Target, the bacterial periplasmic nitrate reductase chaperone NapD: MIVSGVVIETLPGSADVVAARLRAVAQIAVEGSDGDCRLAAIWEGESGEALERFAEDLLAGDEQILGVFPVYVGEDEE

Starting design, an 87-residue minibinder: MSARELARLTALFVLEAYMLVPAMGNPGDYIEPPPLRPMSLDEFIRAYTNFVEKALAATDDEEAKRTVRERFAALRRAAEEFAAAQQ

Predicted complex (target, then binder):
Amino acid sequence: MIVSGVVIETLPGSADVVAARLRAVAQIAVEGSDGDCRLAAIWEGESGEALERFAEDLLAGDEQILGVFPVYVGEDEE
Amino acid sequence: MSARELARLTALFVLEAYMLVPAMGNPGDYIEPPPLRPMSLDEFIRAYTNFVEKALAATDDEEAKRTVRERFAALRRAAEEFAAAQQ
Repeated sequence: MIVSGVVIETLPGSADVVAARLRAVAQIAVEGSDGDCRLAAIWEGESGEALERFAEDLLAGDEQILGVFPVYVGEDEE
Repeated sequence: MSARELARLTALFVLEAYMLVPAMGNPGDYIEPPPLRPMSLDEFIRAYTNFVEKALAATDDEEAKRTVRERFAALRRAAEEFAAAQQ
């Protein structure tokens, strides 16, 4: 299991709308927003490959998301 | 200190660090933030220490400086505790 700190970039003005949509997504928990174009979130899952797949799915399904950028990756259970 | 808490602190700190960029008043002193990519904990601390020290010098907002300084200090402390638990 891994856990990642991620920054999600959105279209300008869309951060809070995107954050609201992400509440329905179990693998990610939004922790903060700049109120404009960036969100801070925690992602949890099985592997880095699963995170890449998750990011690809978000980008494909949401036109307001410009990028999903892990900035820290750690192991949740040694 | 857990890896989940480190994930939270790093993500929130990066968000705050990027908010400093538009507050820089001197174009000739523009400080580019570290790239948004996965980093080891040690690499993260080094990259953001360098950025924060320079960005705070370029920012005139004392409340923003205090907030960023405090959050980065909390992150560094958490990272040291996490590293000690791994050793």

The site lay mainly on NapD's β-sheet. The binder's first helix crossed a floor of small target residues (S4, G5, A40), bordered by nonpolar V3, V7, I42 and V71, aromatic Y72, and charged E31, D34, R38 and E44. A binder loop reached target F69, and the third helix met target Y72.

All structures and effects on binding were computed rather than measured. Each variant was compared with the parent, the best design up to that point.

## Variant 1

L12A+L15F+Y18L ranked far worse. In the parent's first helix, L12 covered target E31 and A40, L15 nestled among target G32, S33, D34, R38 and A40, and Y18 lay against target R38. The variant could not be placed reliably. Reshaping these neighbours probably spoiled their fit, but no single swap could be blamed.

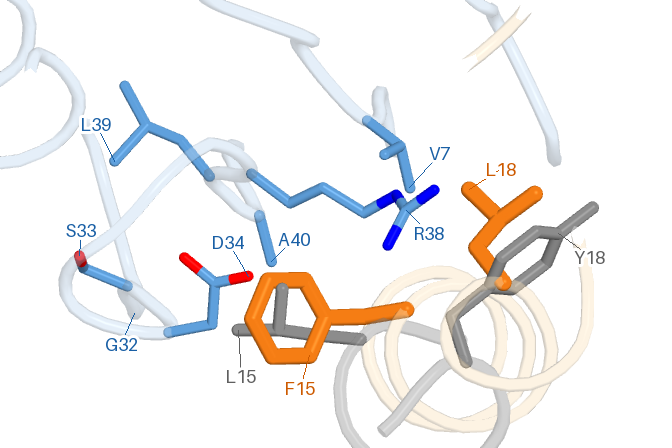
Binder L15F+Y18L near target G32, S33, D34, R38 and A40, with old side chains gray, new ones orange and target residues blue. Each close-up shows one of several predicted models, with close polar atoms joined by dashes; some don't hold up in repeat predictions, and the text doesn't count them.

## Variant 2

R8S+A11Y+F44N gave a large predicted loss. Binder R8 had formed a salt bridge with target E31, A11 had sat over target G5 and A40, and F44 had grazed target V71. No dependable complex emerged. Serine cannot supply the charge and tyrosine may not fit against the sheet, though these effects were not separated.

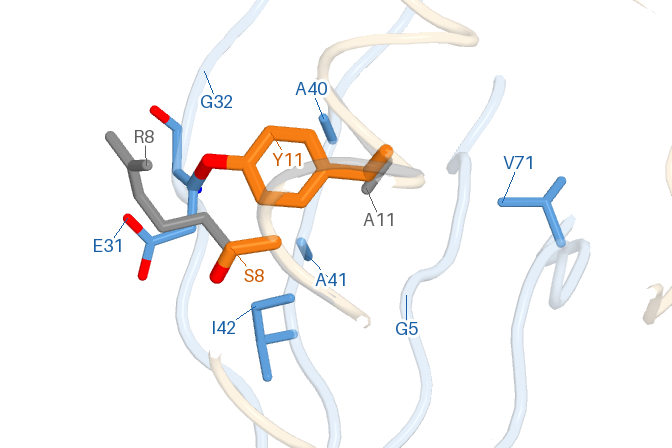
Binder R8S+A11Y with target G5, E31, A40 and I42.

## Variant 3

L36V was disfavored by the calculation. In the binder's loop, valine kept leucine's contact with target F69 and added target P70, while binder F44 settled against target V71. These added contacts did not explain the loss.

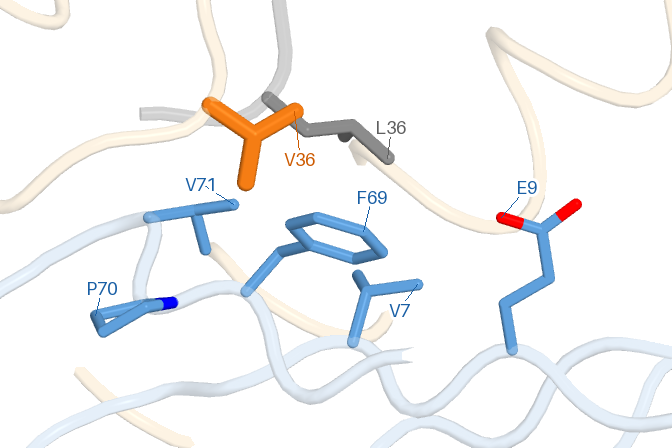
Binder L36V beside target F69, P70 and V71.

## Variant 4

A7R+P38E+M39L ranked much worse. Binder A7 had been tucked against target S4 and Y72, whereas loop residues P38 and M39 only brushed the target around V71 and V73. The new placement was uncertain. Crowding by a long, charged arginine was a plausible cause, but the loop swaps may have contributed.

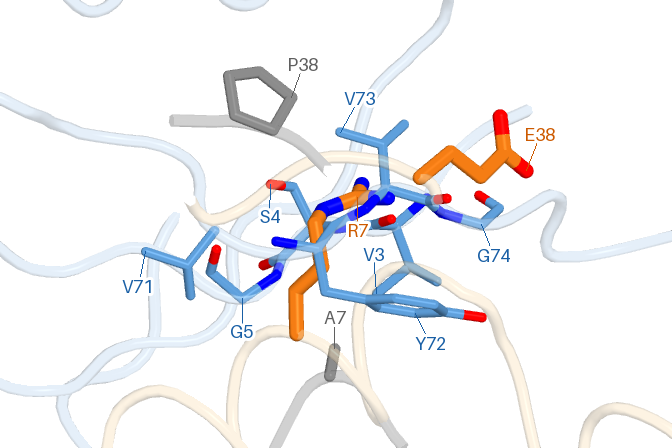
Binder A7R+P38E, overlaid on the parent's pose, near target S4, Y72 and V73.

## Variant 5

A11L brought a large predicted loss. Alanine had met target G5 and A40, and leucine also reached target V6, A41 and I42. However, binder R4 and R8 left target I42, and binder A7 left target S4, although R4 gained a salt bridge to target E31. The larger side chain probably propped the helix away from the sheet.

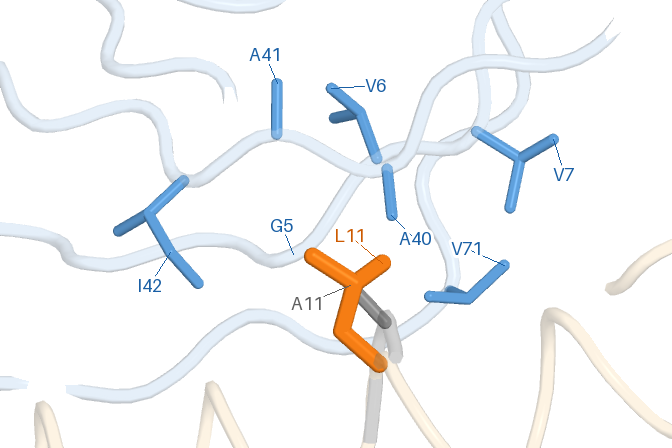
Binder A11L among target G5, V6, A40, A41 and I42.

## Variant 6

S2T+P27S+R46E ranked better and became the parent. None of these positions, at the N-terminus and in the second and third helices, touched NapD consistently before or after. Elsewhere, binder R37 gained a backbone hydrogen bond with target P70, A7 reached target I42, and L15 traded target G32 for V7. The benefit seemed indirect and could not be assigned to one swap.

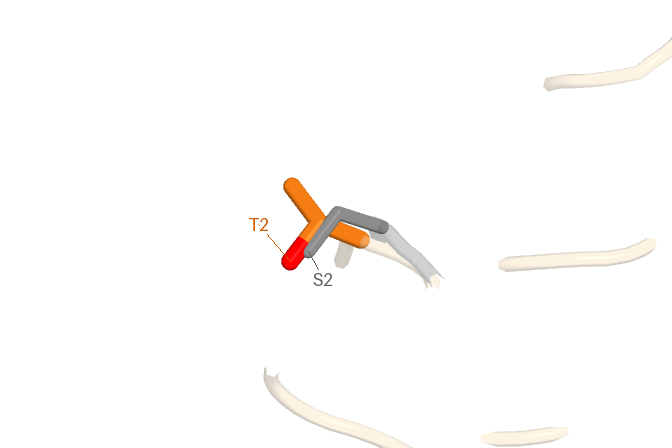
Binder S2T, with no target residue near enough to be drawn.

## Variant 7

R4H produced a predicted loss. Early in the first helix, histidine retained arginine's contacts with target V3 and I42, but replaced the salt bridge to target E44 with a hydrogen bond and packing. Binder R8 also lost its salt bridge to target E31, and L15 left target V7, so the cost may have arisen further along the helix.

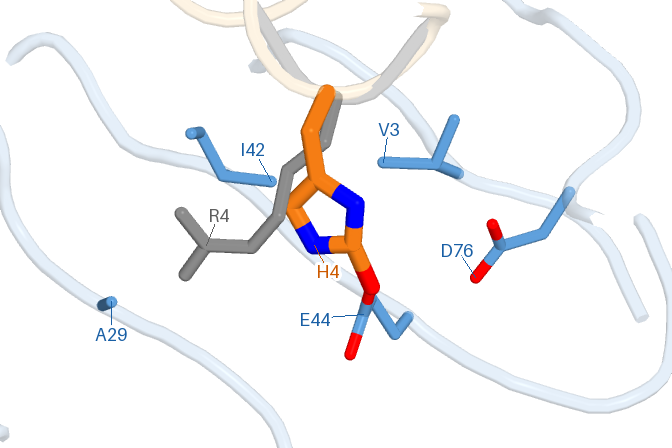
Binder R4H near target V3, I42 and E44.

## Variant 8

A11L, repeated on the new parent, again ranked far worse. Alanine had still rested on target G5 and A40, and this time leucine yielded no trustworthy pose. Because glycine and alanine let a helix approach very closely, the repeat suggested that there was little room to spare.

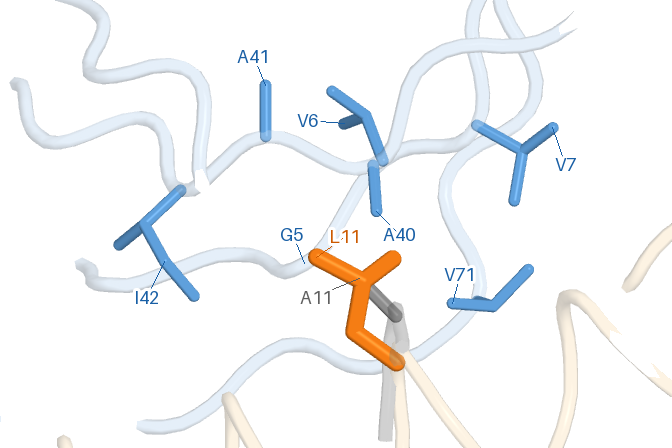
Binder A11L with target G5, V7, A40 and I42.

## Variant 9

The calculation disfavored L6F+A11S+L12R. Binder F6 stayed on target Y72, and S11 on target G5 and A40. Position 12 moved from target A40 to E31, whose backbone accepted a hydrogen bond from the arginine. Among other shifts, binder M39 lost its backbone hydrogen bond with target V73. That loss, or burial of serine's polar hydroxyl, may have outweighed the new contacts.

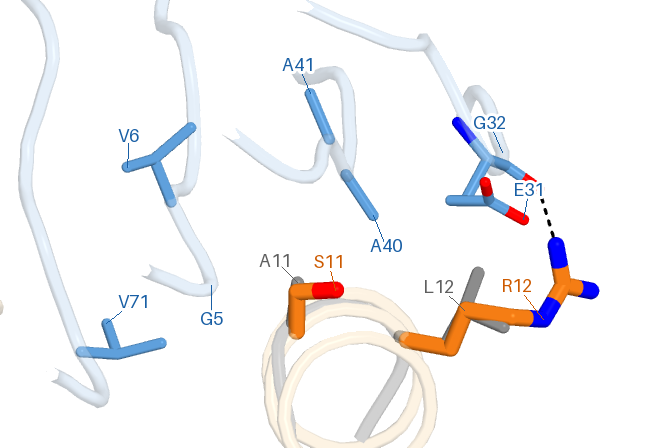
Binder A11S+L12R near target G5, E31 and A40.

## Variant 10

With L6Q+L12Y+L36E came a large predicted loss. The binder's leucines had covered target Y72, A40, and F69 with V71, respectively. The variant had no reliable pose to inspect. Polar side chains probably suited these nonpolar surfaces poorly, and tyrosine may have been too bulky beside target A40.

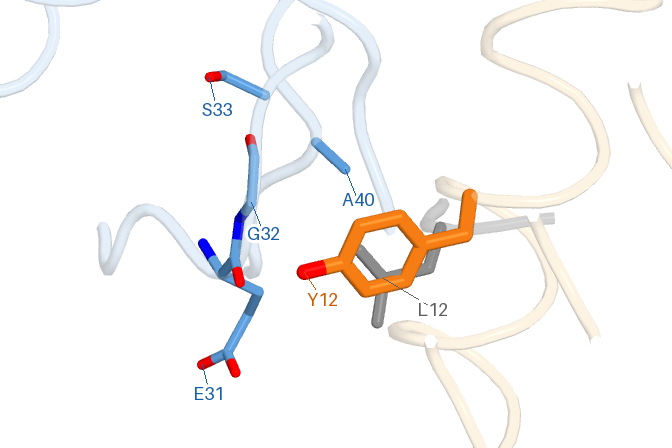
Binder L12Y beside target E31, G32, S33 and A40.

## Variant 11

Y18F+N26S+S27P ranked worse. Without the hydroxyl, the ring at binder position 18 still lay on target R38, and positions 26 and 27 remained without lasting contacts. Binder A7 lost target I42, while L15 shifted from target V7 and L39 toward G32 and D34. Restoring proline may have undone part of the earlier gain, but that swap was not tested alone.

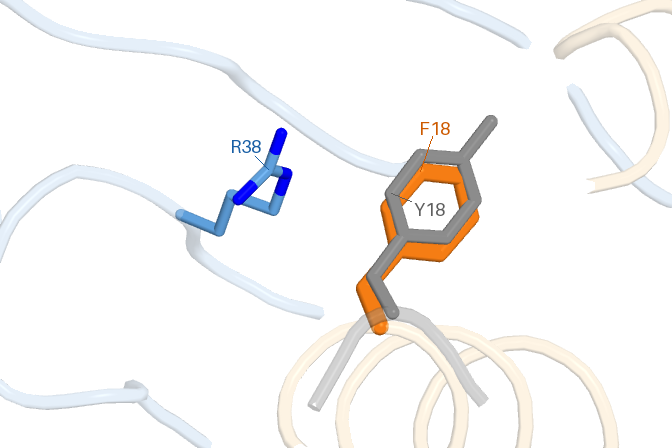
Binder Y18F beside target R38.

## Variant 12

L9E+Y18H+N26S was disfavored. Binder positions 9 and 26 had no persistent contacts in either form, while histidine only skimmed target R38, where tyrosine had rested. Binder A7 again lost target I42, and L15 lost target V7 and L39. A larger ring may cover arginine better, although N26S, shared with the previous variant, could also have mattered.

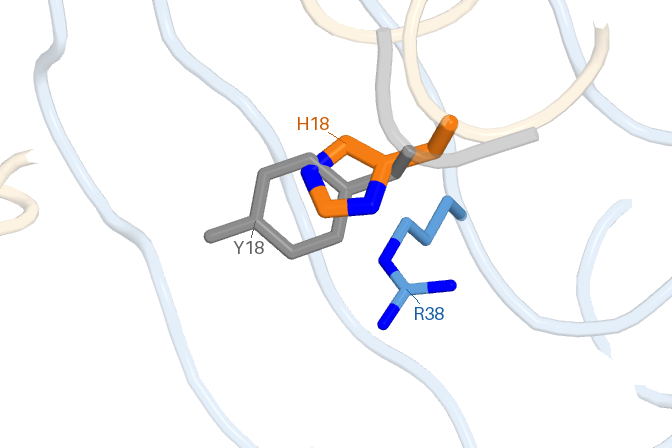
Binder Y18H beside target R38.

## Variant 13

R4V left the ranking essentially unchanged and was not kept. Valine maintained contact with target V3 and I42 but gave up the salt bridge to target E44, and binder R37 lost its backbone bond to target P70. Nonpolar contact therefore seemed sufficient at position 4, and the missing salt bridge alone was unlikely to explain histidine's result.

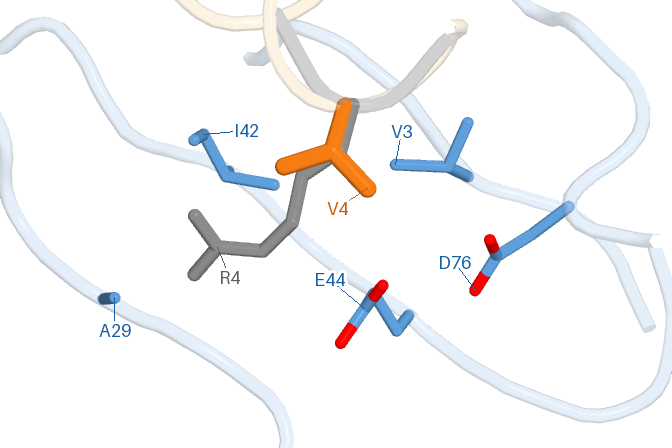
Binder R4V near target V3, I42 and E44.

## Variant 14

L36Y+R37D+P38E was strongly disfavored by the calculation. Binder position 36 slid from target F69 and V71 to V71 and Y72, and position 38 let go of target P70. Backbone hydrogen bonds from binder positions 37 and 39 to target P70 and V73 disappeared. Removing a rigid proline while adding bulk and negative charge may have pulled the loop out of register with the strand.

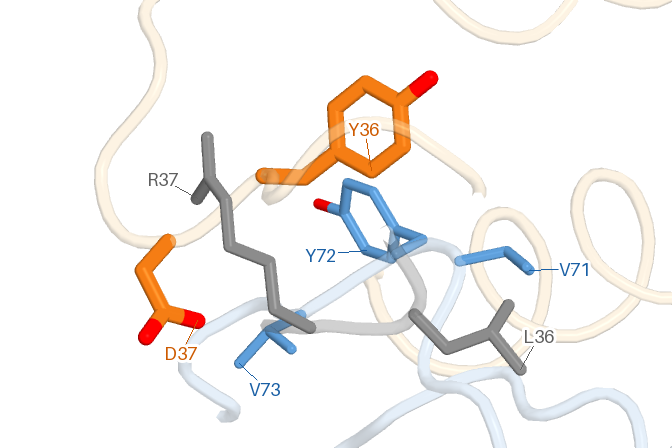
Binder L36Y+R37D near target V71, Y72 and V73, with the parent overlaid on the new pose.

## Variant 15

A7L ranked far worse. Alanine had fitted among target S4, I42 and Y72, whereas leucine met V3 and Y72. Neighbouring binder residues R4, L6 and R8 lost target V3, Y72 and I42, respectively. As at position 11, extra bulk appeared to unseat the helix.

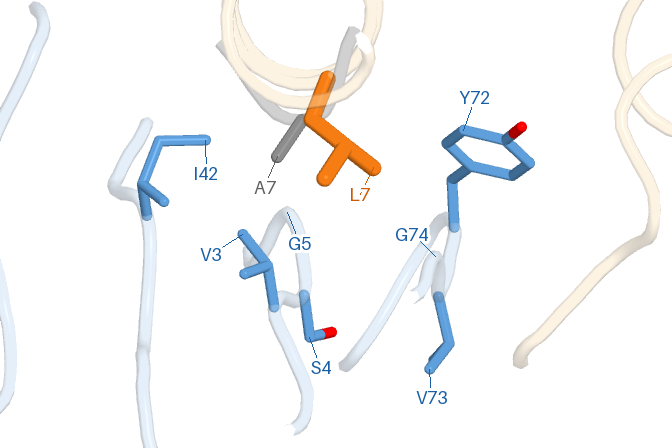
Binder A7L among target V3, S4, I42 and Y72.

## Variant 16

P34I gave a large predicted gain and was carried forward. The loop proline had made no sustained contact, but isoleucine lay against target P70, V71 and Y72. Binder A3 also gained target G74 and E75 and a backbone hydrogen bond to D76, while A7 lost target S4 and I42, and L15 lost target V7. The branched hydrocarbon probably helped by covering a largely nonpolar stretch of the target.

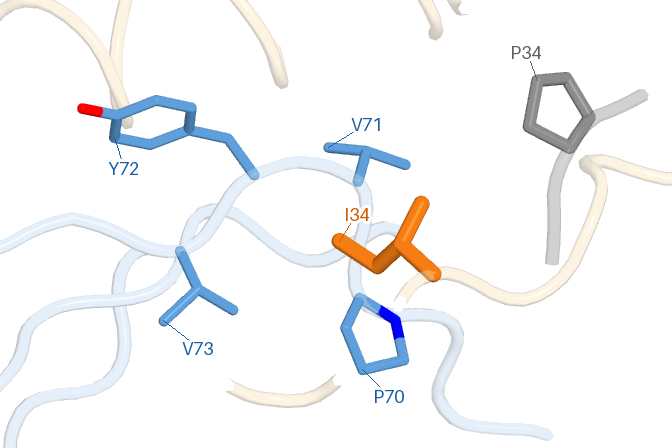
Binder P34I near target P70, V71 and Y72, with the previous parent overlaid on the new pose.

## Variant 17

G28A+E32D+A47H ranked about level with the parent, which was retained. In the loop, A28 made a new contact with target F69, while binder positions 32 and 47 stayed unengaged. Binder R4 and S27 gained backbone hydrogen bonds to target D76 and E9, respectively, but Q86 lost its hold on target E77. These changes may have offset one another.

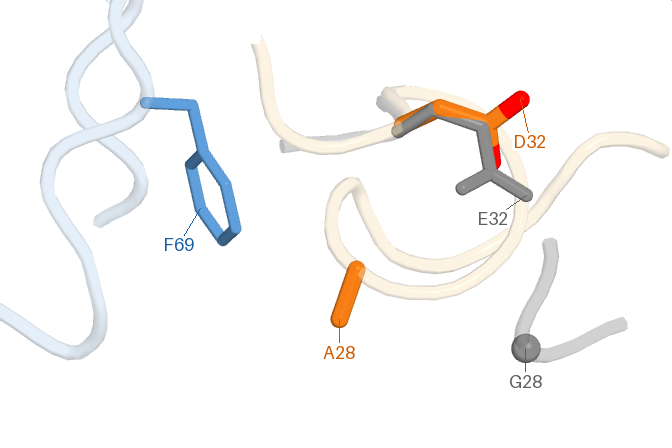
Binder G28A+E32D and target F69, with the parent overlaid on the new pose.

## Variant 18

A7I led to a large predicted loss. Isoleucine kept alanine's contact with target Y72 and added V3 and S4, but binder A3 came away from target G74, E75 and D76. As with leucine, a bigger residue here seemed to gain contact at its neighbours' expense.

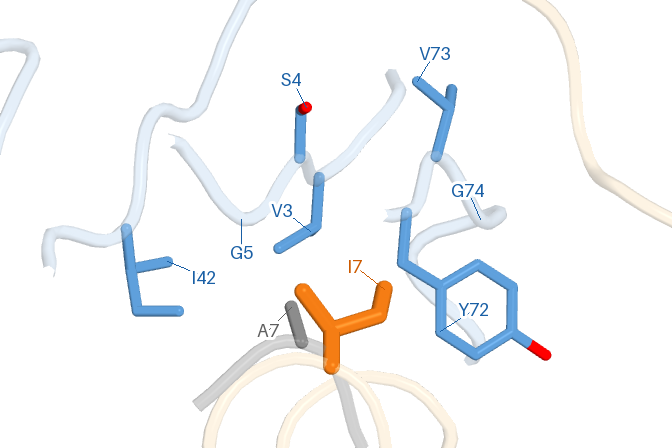
Binder A7I among target V3, S4, Y72 and G74.

## The final design and what NapD wants

The best design was variant 16, which carried S2T+P27S+P34I+R46E and ranked far better than the start, with a confidently predicted interface: MTARELARLTALFVLEAYMLVPAMGNSGDYIEPIPLRPMSLDEFIEAYTNFVEKALAATDDEEAKRTVRERFAALRRAAEEFAAAQQ

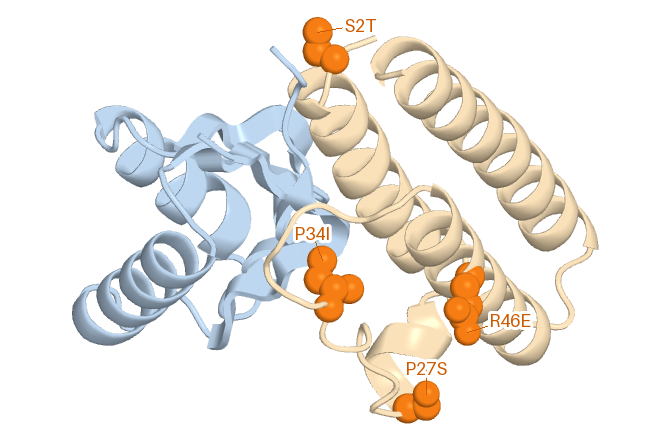
The whole final complex, with NapD pale blue, the binder pale orange and the side chains changed by S2T+P27S+P34I+R46E as orange spheres.

The predictions favored a first helix lying close to the sheet, with alanine at binder positions 7 and 11. Larger hydrophobic residues at either position gave large predicted losses, even when they touched more of the target. Further along, binder V14 covered target V7 and V71, L15 sat by target G32, S33, R38 and A40, and Y18 lay on target R38. Binder R8 paired with target E31. These side chains were changed only in groups or not at all, so their individual worth remained uncertain. Binder position 4, over target V3 and I42, accepted arginine or valine, with histidine disfavored and no evident need for a salt bridge to target E44.

In the binder's loop, the calculation favored isoleucine at 34 against target P70, V71 and Y72, the only predicted gain traced to a single swap. It preferred leucine to valine at 36, which finally rested on target G48, L51, E52 and P70. Binder M39 paired with the backbone of target V73, and the variants seen to lose that bond ranked worse. Overall, the predictions favored small residues beneath the helix and hydrophobic ones along the loop, and argued against bulk at 7 or 11 and against combinations that put acidic residues into binder positions 36 to 38.